The target is a GNAT family N-acetyltransferase from Actinomycetes.

Target sequence: MDIRAIDPRDTTWEQDHARYRVYFWDRSAVTAHEYEVVDDVDIDDLLPWASAYAAEHGWAYTVYVSTRDGDSPGLIRLAGVQGDPFADL

Starting antibody Fv, numbered sequentially along each chain: VH: QVQLVQSEAEVKKPGSSVKVSCKASGGSFNKAVISWVRQAPGQGLEWMGGIFPIDGSTNYAQKFQGRVTITADKSTSTAYMELSSLRSEDTAVYYCARLDATLSSNSLTMTYYWGQGTLVTVSS VL: DIQMTQSPSSLSASVGDRVTITCRASQSIEKFVNWYQQKPGKAPKLLIYAASSLQSGVPSRFSGSGSGTDFTLTISSLQPEDFATYYCQQFNSSPLTFGQGTKVEIK

Structure prediction before any mutation:
Amino acid sequence: MDIRAIDPRDTTWEQDHARYRVYFWDRSAVTAHEYEVVDDVDIDDLLPWASAYAAEHGWAYTVYVSTRDGDSPGLIRLAGVQGDPFADL
Amino acid sequence: QVQLVQSEAEVKKPGSSVKVSCKASGGSFNKAVISWVRQAPGQGLEWMGGIFPIDGSTNYAQKFQGRVTITADKSTSTAYMELSSLRSEDTAVYYCARLDATLSSNSLTMTYYWGQGTLVTVSS
Amino acid sequence: DIQMTQSPSSLSASVGDRVTITCRASQSIEKFVNWYQQKPGKAPKLLIYAASSLQSGVPSRFSGSGSGTDFTLTISSLQPEDFATYYCQQFNSSPLTFGQGTKVEIK
Repeated sequence: MDIRAIDPRDTTWEQDHARYRVYFWDRSAVTAHEYEVVDDVDIDDLLPWASAYAAEHGWAYTVYVSTRDGDSPGLIRLAGVQGDPFADL
Repeated sequence: QVQLVQSEAEVKKPGSSVKVSCKASGGSFNKAVISWVRQAPGQGLEWMGGIFPIDGSTNYAQKFQGRVTITADKSTSTAYMELSSLRSEDTAVYYCARLDATLSSNSLTMTYYWGQGTLVTVSS
Repeated sequence: DIQMTQSPSSLSASVGDRVTITCRASQSIEKFVNWYQQKPGKAPKLLIYAASSLQSGVPSRFSGSGSGTDFTLTISSLQPEDFATYYCQQFNSSPLTFGQGTKVEIK
């Protein structure tokens, strides 16, 4: 992994909490349960919750940040399964 | 404050079934996860499975698949674990456990609550 | 299934001692491990969640650390009420699994 030093004066704002989505993948039923996190929560608190909730169900999960590329809504994956969780079924 | 109160101890014969109840008070029962964990005498803890009361979905450890049935009654905030085809090695204390996630002041806290345990003795 | 291996299986220590209990997962579980205390005849009590987060009401002499496969519960100064069996539990994936337990005895 390569890193480089930066000059941090290239930004004008900061937020403490992102808008998160948590998708749960039930591979046995080939279904998904998609949720938006409506409250402001810290990612360090959200990840253990998502993992416990999924593990108790026997599900997989993915945590996203919802964001925009210009005016286009998008999702950035932060944690959990990558790609199509049903691709090998 | 969340409390979990379980049914009383039982003595069962091999081949029979047992149904242990777990009544929850406090918190939102529908948003919780209720799981069952057993402990044989002098042994460690063993997760059996759990239920999500909101939709009744269940997940069982493979070892107990086919013998365990976990249910929930939202109207009474009570979960049940039924174990069939009992054997002497099923003698254990059976606990219900409840995972709650509580949001307070932008902090999400995971909390685990445990019932007092129910001793099930299987003897011939 | 993810195997959780605790060590030691038992230990004896004096009041005031620093006690360290380890737990090893058979594969990476990130920080998704809980630690429980159990006294004879009682239900387990959650001490530490998500490897290092202290549960409300738990004395600050208890701490947890680790990530990946190796995790540690530490009691900085053992007290008489800490005589118990301690368990780790992973919640990374189903089935949820516990370590075998570590019995702490006071000399």

All structures and binding effects described here are computed predictions, not laboratory measurements.

## Design 1: heavy D55->I

Heavy D55, in CDR-H2, has no stable contact with the target. Replacing it with isoleucine is predicted to hurt binding badly, and the starting Fv remains the parent sequence. The mutant cannot be placed reliably on the target, so contacts offer no explanation.

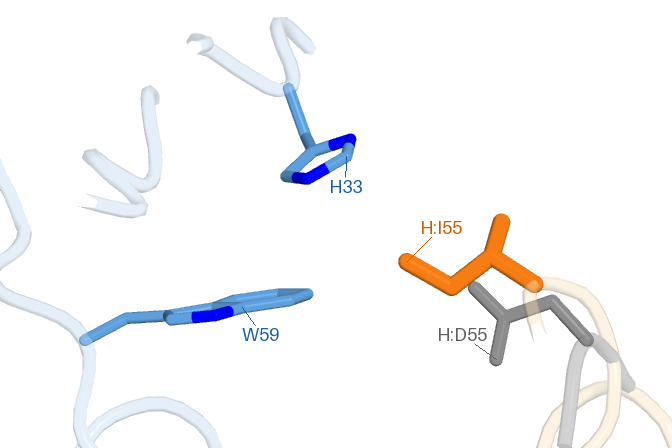
Heavy D55->I, with the old side chain in gray, the new one in orange, and target H33 and W59 in blue. Here and below, any dashes link polar atoms that lie close in one sampled model; the text goes by what most predictions agree on, which may be fewer bonds.

## Design 2: light F91->Y and S94->N

In CDR-L3, light F91 rests against target P48, S51 and A52, and its backbone hydrogen-bonds to that serine. Light S94 grazes target A55 and G58. The predicted effect of the pair is much weaker binding. No convincing complex forms. An added hydroxyl may fit poorly against the target helix, but either mutation could be responsible.

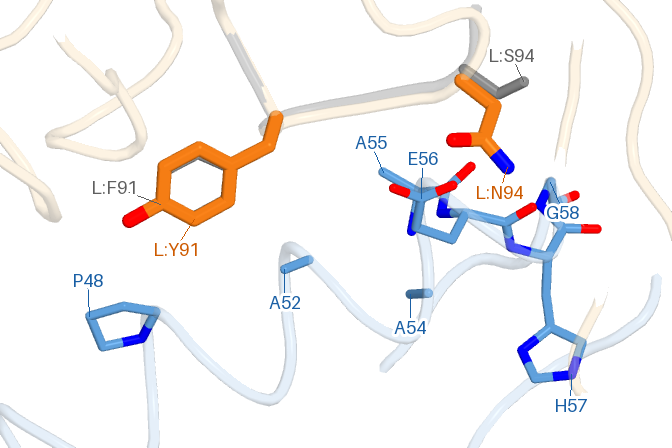
Light F91->Y and S94->N, overlaid on the parent's pose, with target P48, A52, A55 and G58.

## Design 3: light F32->Y

Light F32, in CDR-L1, lies against target L47, P48 and S51. With tyrosine here, the binder's hold is expected to loosen. The new ring meets the same residues, which suggests that this largely nonpolar patch does not repay the cost of taking a hydroxyl out of water.

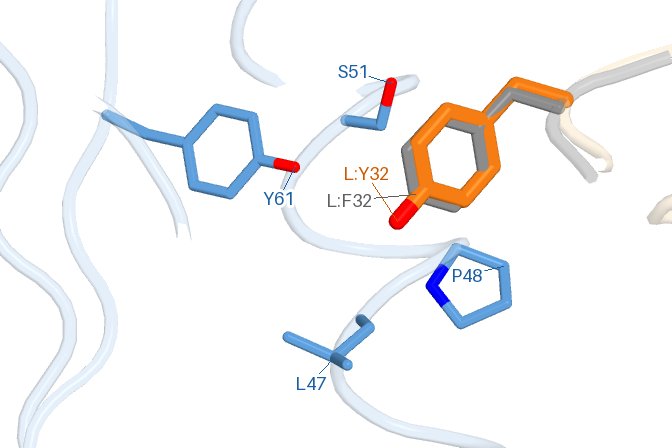
Light F32->Y beside target L47, P48, S51 and Y61.

## Design 4: light F32->L

Leucine now replaces the light F32 ring that covers target L47, P48 and S51. In the model, this hurts binding severely. The binder finds no dependable position, so hydrophobicity alone seems insufficient: a shorter, branched side chain may fail to span the patch.

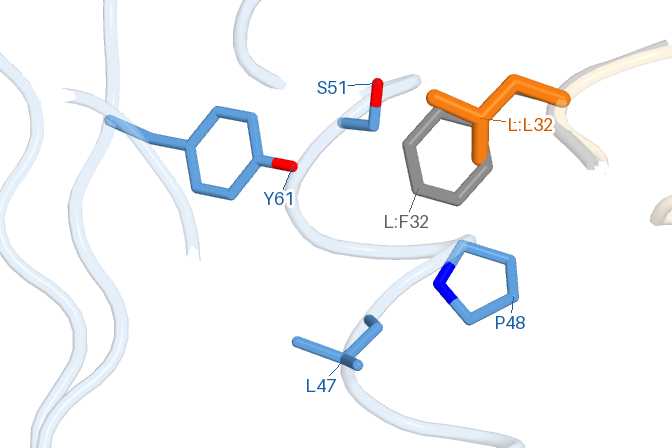
Light F32->L beside target L47, P48, S51 and Y61.

## Design 5: light F91->L and S94->K

These mutations remove the light F91 ring from target P48, S51 and A52, and put a positive charge where light S94 brushes target A55 and G58. The computed effect is that binding gets far weaker. The bound arrangement is uncertain. Both designs that alter light F91 fare badly, hinting that phenylalanine fits closely, but both also alter light S94.

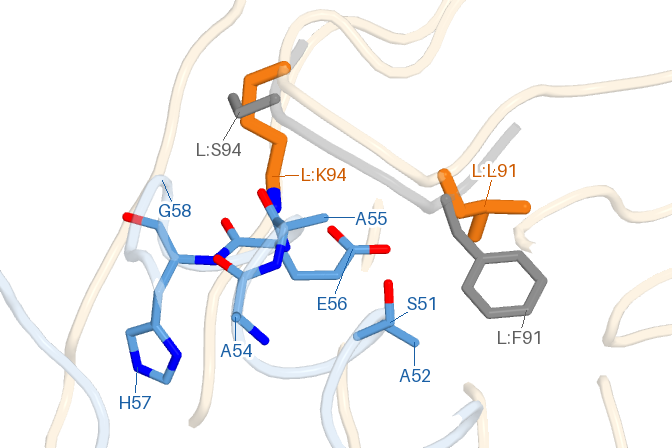
Light F91->L and S94->K, overlaid on the parent's pose, with target S51, A52, A55 and G58.

## Design 6: heavy F52->H and light S93->V

Heavy F52, in CDR-H2, sits against target Y53, E56 and H57, while light S93, in CDR-L3, just reaches target A55. With both mutations present, the hold is predicted to loosen sharply.

The histidine hydrogen-bonds to target Y53 and stays against Y53 and H57, but leaves E56. The valine still only skims target A55, which gains a backbone hydrogen bond from heavy N59 and packing from light S94. The new bonds may not compensate for losing a larger, less polar ring, though neither mutation is tested alone.

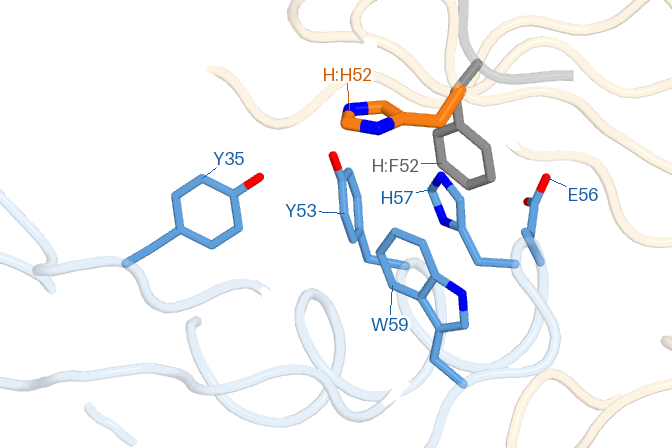
Heavy F52->H among target Y35, Y53, E56, H57 and W59.

## Design 7: heavy V33->F and F52->Y

Heavy V33, in CDR-H1, contacts target Y53 and E56, and heavy F52 contacts both of these and target H57. Enlarging the two side chains is predicted to help binding, and this design becomes the parent sequence.

Heavy F33 now leans on target E56, and heavy Y52 on target H57. Target E56 loses its hydrogen bond from heavy W47 and its packing with light L96, while heavy A101 eases away from target W49. The rings may fit the end of the helix better, but the contacts do not explain the gain, and credit belongs to the pair.

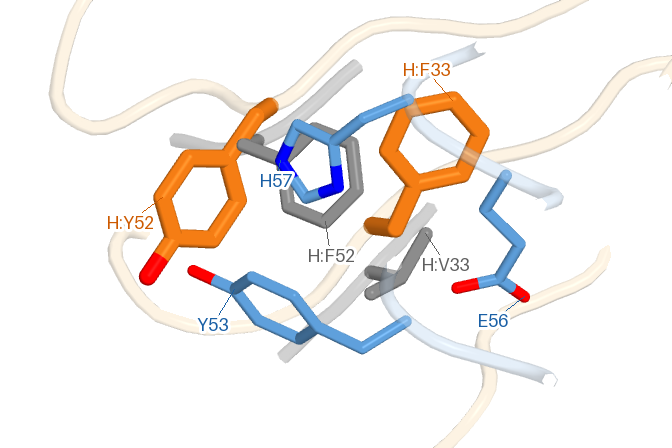
Heavy V33->F and F52->Y with target Y53, E56 and H57.

## Design 8: light F32->M

In the new parent sequence, light F32 still covers target L47, P48 and S51. The expected effect of methionine is that binding gets neither stronger nor weaker, and the mutation is not kept.

Methionine preserves those contacts, perhaps because it is nonpolar and can reach farther than leucine. Elsewhere, heavy L103 moves from target D39 to V41, D45 and L46, and the heavy L108 backbone loses its hydrogen bond to target D45.

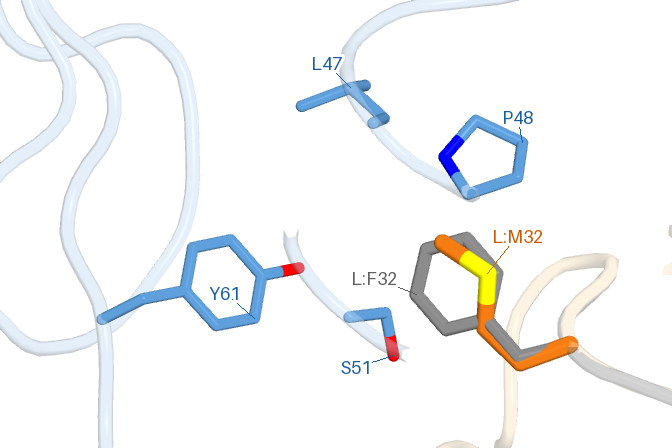
Light F32->M beside target L47, P48, S51 and Y61.

## Design 9: heavy D55->I and light E30->L

Neither heavy D55 nor light E30, in CDR-L1, touches the target consistently. With both acids made hydrophobic, the modelled hold loosens greatly.

The replacements make no lasting contact either. Heavy A101 and L103 gain packing on target W49, but heavy L103 leaves target D39 and heavy L108 loses its backbone bond to target D45. Given design 1, the isoleucine may be enough to cause the drop, possibly because aspartate supports the shape of CDR-H2.

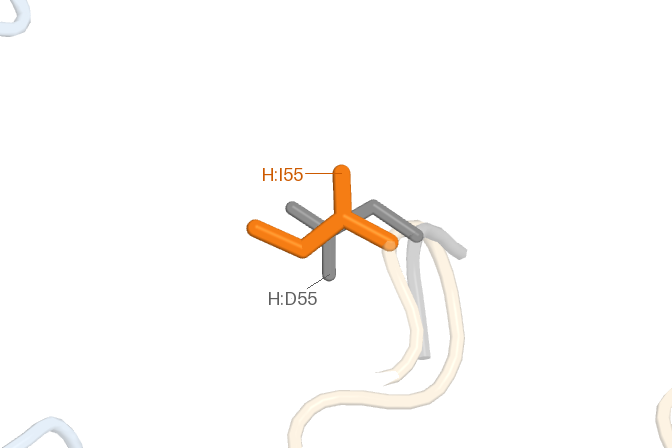
Heavy D55->I, with no target residue near enough to draw.

## Design 10: heavy S107->G

Heavy S107, in CDR-H3, only brushes target D45. Removing its side chain helps predicted binding, and the mutation joins the parent sequence.

Glycine remains marginal to the interface. Heavy L103, however, trades target D39 for V41, D45 and L46, and heavy L108 gives up its backbone bond to target D45. Glycine's flexibility may let the loop seat its leucine on a more hydrophobic surface. Design 8 shows the same shift without a gain, so that explanation is at best partial.

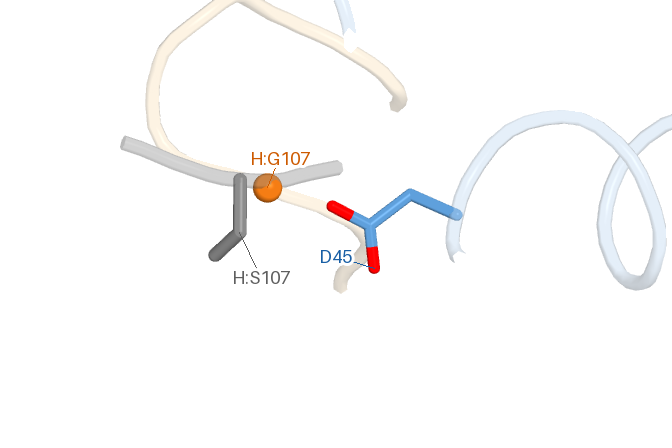
Heavy S107->G next to target D45.

## Design 11: heavy T102->S and M110->F

Within CDR-H3, heavy T102 has no regular target partner, and heavy M110 now lightly touches target P48 and A52. The predicted effect of mutating both is far weaker binding. No reliable complex emerges. A rigid ring may crowd the helix, although this design cannot separate the two changes.

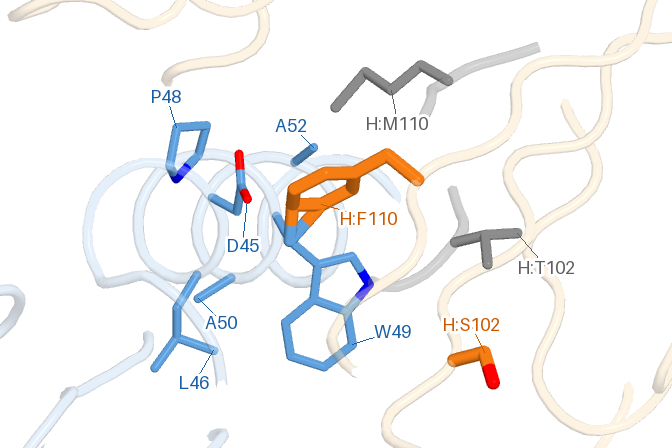
Heavy T102->S and M110->F with target D45, L46, P48, W49 and A52.

## Design 12: heavy A101->L

Heavy A101, in CDR-H3, makes only glancing contact with target W49. With leucine present, the hold is expected to stay about the same, and the parent sequence keeps alanine. Leucine reaches target W49, A52 and Y53, so there appears to be room here, but filling it brings no clear benefit.

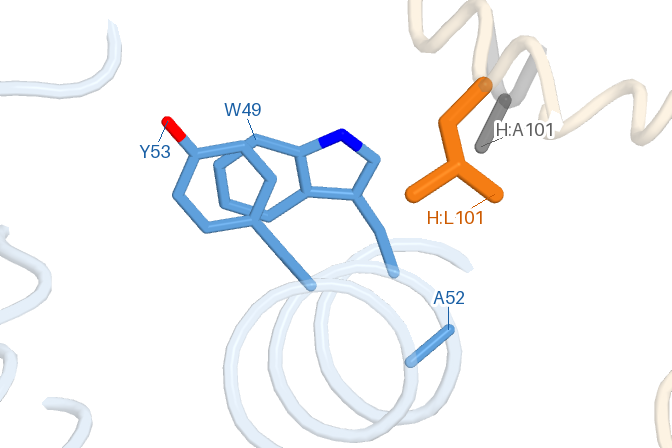
Heavy A101->L with target W49, A52 and Y53.

## Design 13: heavy G56->D and M110->F

Heavy G56, in CDR-H2, has no persistent target contact, while heavy M110 skims target P48 and A52. Together, these mutations are predicted to hurt binding badly. The binder's placement is unresolved. Suspicion falls on the phenylalanine shared with design 11, though the aspartate may also contribute.

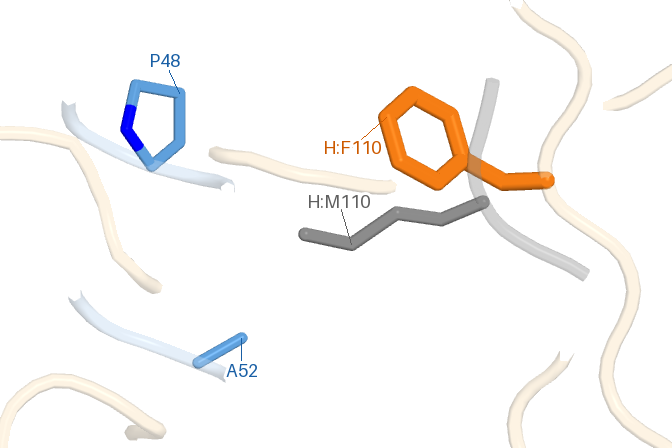
Heavy M110->F, overlaid on the parent's pose, with target P48 and A52.

## Design 14: heavy M110->F

Here only heavy M110 changes, at its slight contact with target P48 and A52. The computed effect is that binding gets much weaker. Again there is no credible bound position. This mutation alone could account for designs 11 and 13, leaving their other mutations unjudged. Flexible methionine probably fits a space that cannot take a ring.

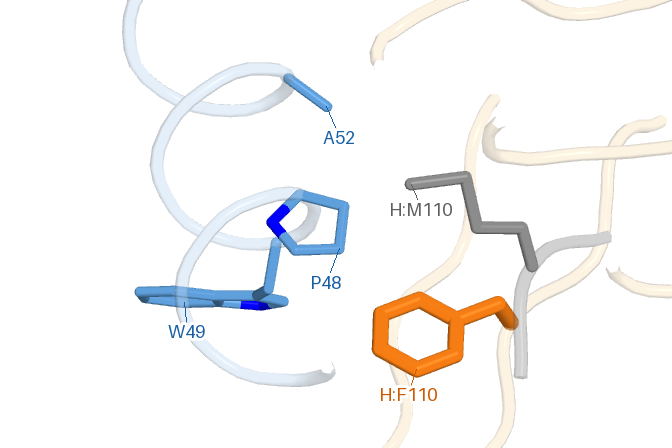
Heavy M110->F, overlaid on the parent's pose, with target P48, W49 and A52.

## Design 15: heavy I54->Y

Heavy I54, in CDR-H2, makes no sustained contact with the target. With tyrosine in its place, the predicted hold is essentially unchanged, and the parent sequence stands. Tyrosine finds no partner either, which probably explains the tolerance.

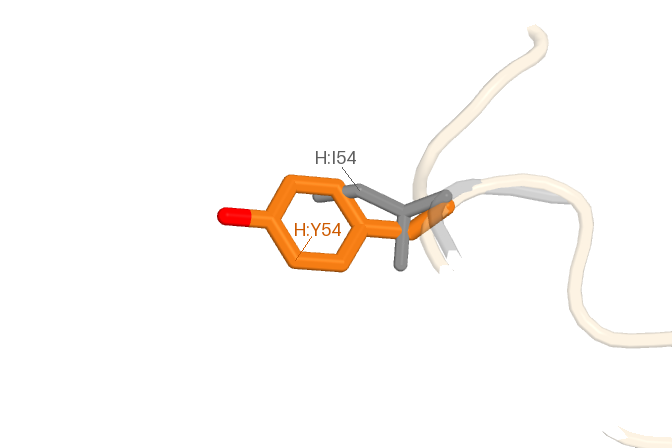
Heavy I54->Y, with no target residue near enough to draw.

## What the predictions favor

The best sequence is design 10, carrying heavy V33->F, F52->Y and S107->G: VH: QVQLVQSEAEVKKPGSSVKVSCKASGGSFNKAFISWVRQAPGQGLEWMGGIYPIDGSTNYAQKFQGRVTITADKSTSTAYMELSSLRSEDTAVYYCARLDATLSSNGLTMTYYWGQGTLVTVSS VL: DIQMTQSPSSLSASVGDRVTITCRASQSIEKFVNWYQQKPGKAPKLLIYAASSLQSGVPSRFSGSGSGTDFTLTISSLQPEDFATYYCQQFNSSPLTFGQGTKVEIK

It is predicted to bind far better than the start, with moderate confidence in the modelled interface.

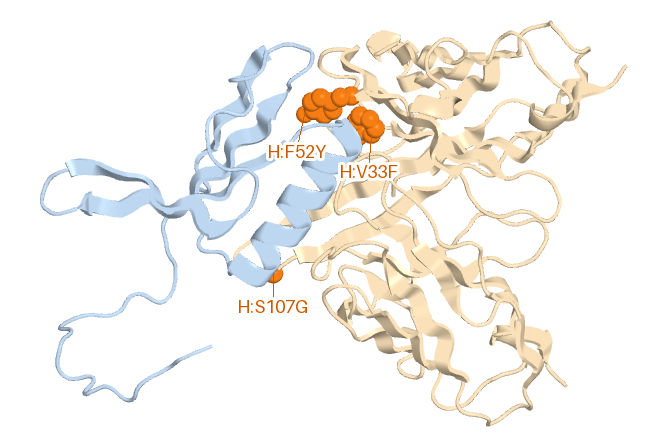
The final complex, with the target in pale blue, the binder in pale orange and the mutated side chains as orange spheres.

The predictions favor nonpolar side chains fitted along the target helix from D45 to H57. Near its beginning, heavy L103 covers target V41, D45, L46 and W49, and heavy L108 covers target D45, P48 and W49, with glycine preferred at heavy 107. Light F32, A50 and F91 surround target P48, and the backbones of light F91 and N92 hydrogen-bond to target S51. Light 32 accepts phenylalanine or methionine.

At the far end, the favored combination is aromatic: heavy F33 meets target E56 and H57, while heavy Y52 rests on target H57 and hydrogen-bonds to target Y53. Polar heavy N59 bonds to the backbone of target E56, and heavy L99 and light L96 contact target E56 and A55, respectively.

The predictions argue against tyrosine or leucine at light 32, phenylalanine at heavy 110 and isoleucine at heavy 55. They also disfavor the tested pairs at light 91 and 94, and heavy F52->H with light S93->V. Fit appears to matter more than added contacts, and a residue that scarcely meets the target is not necessarily free to change.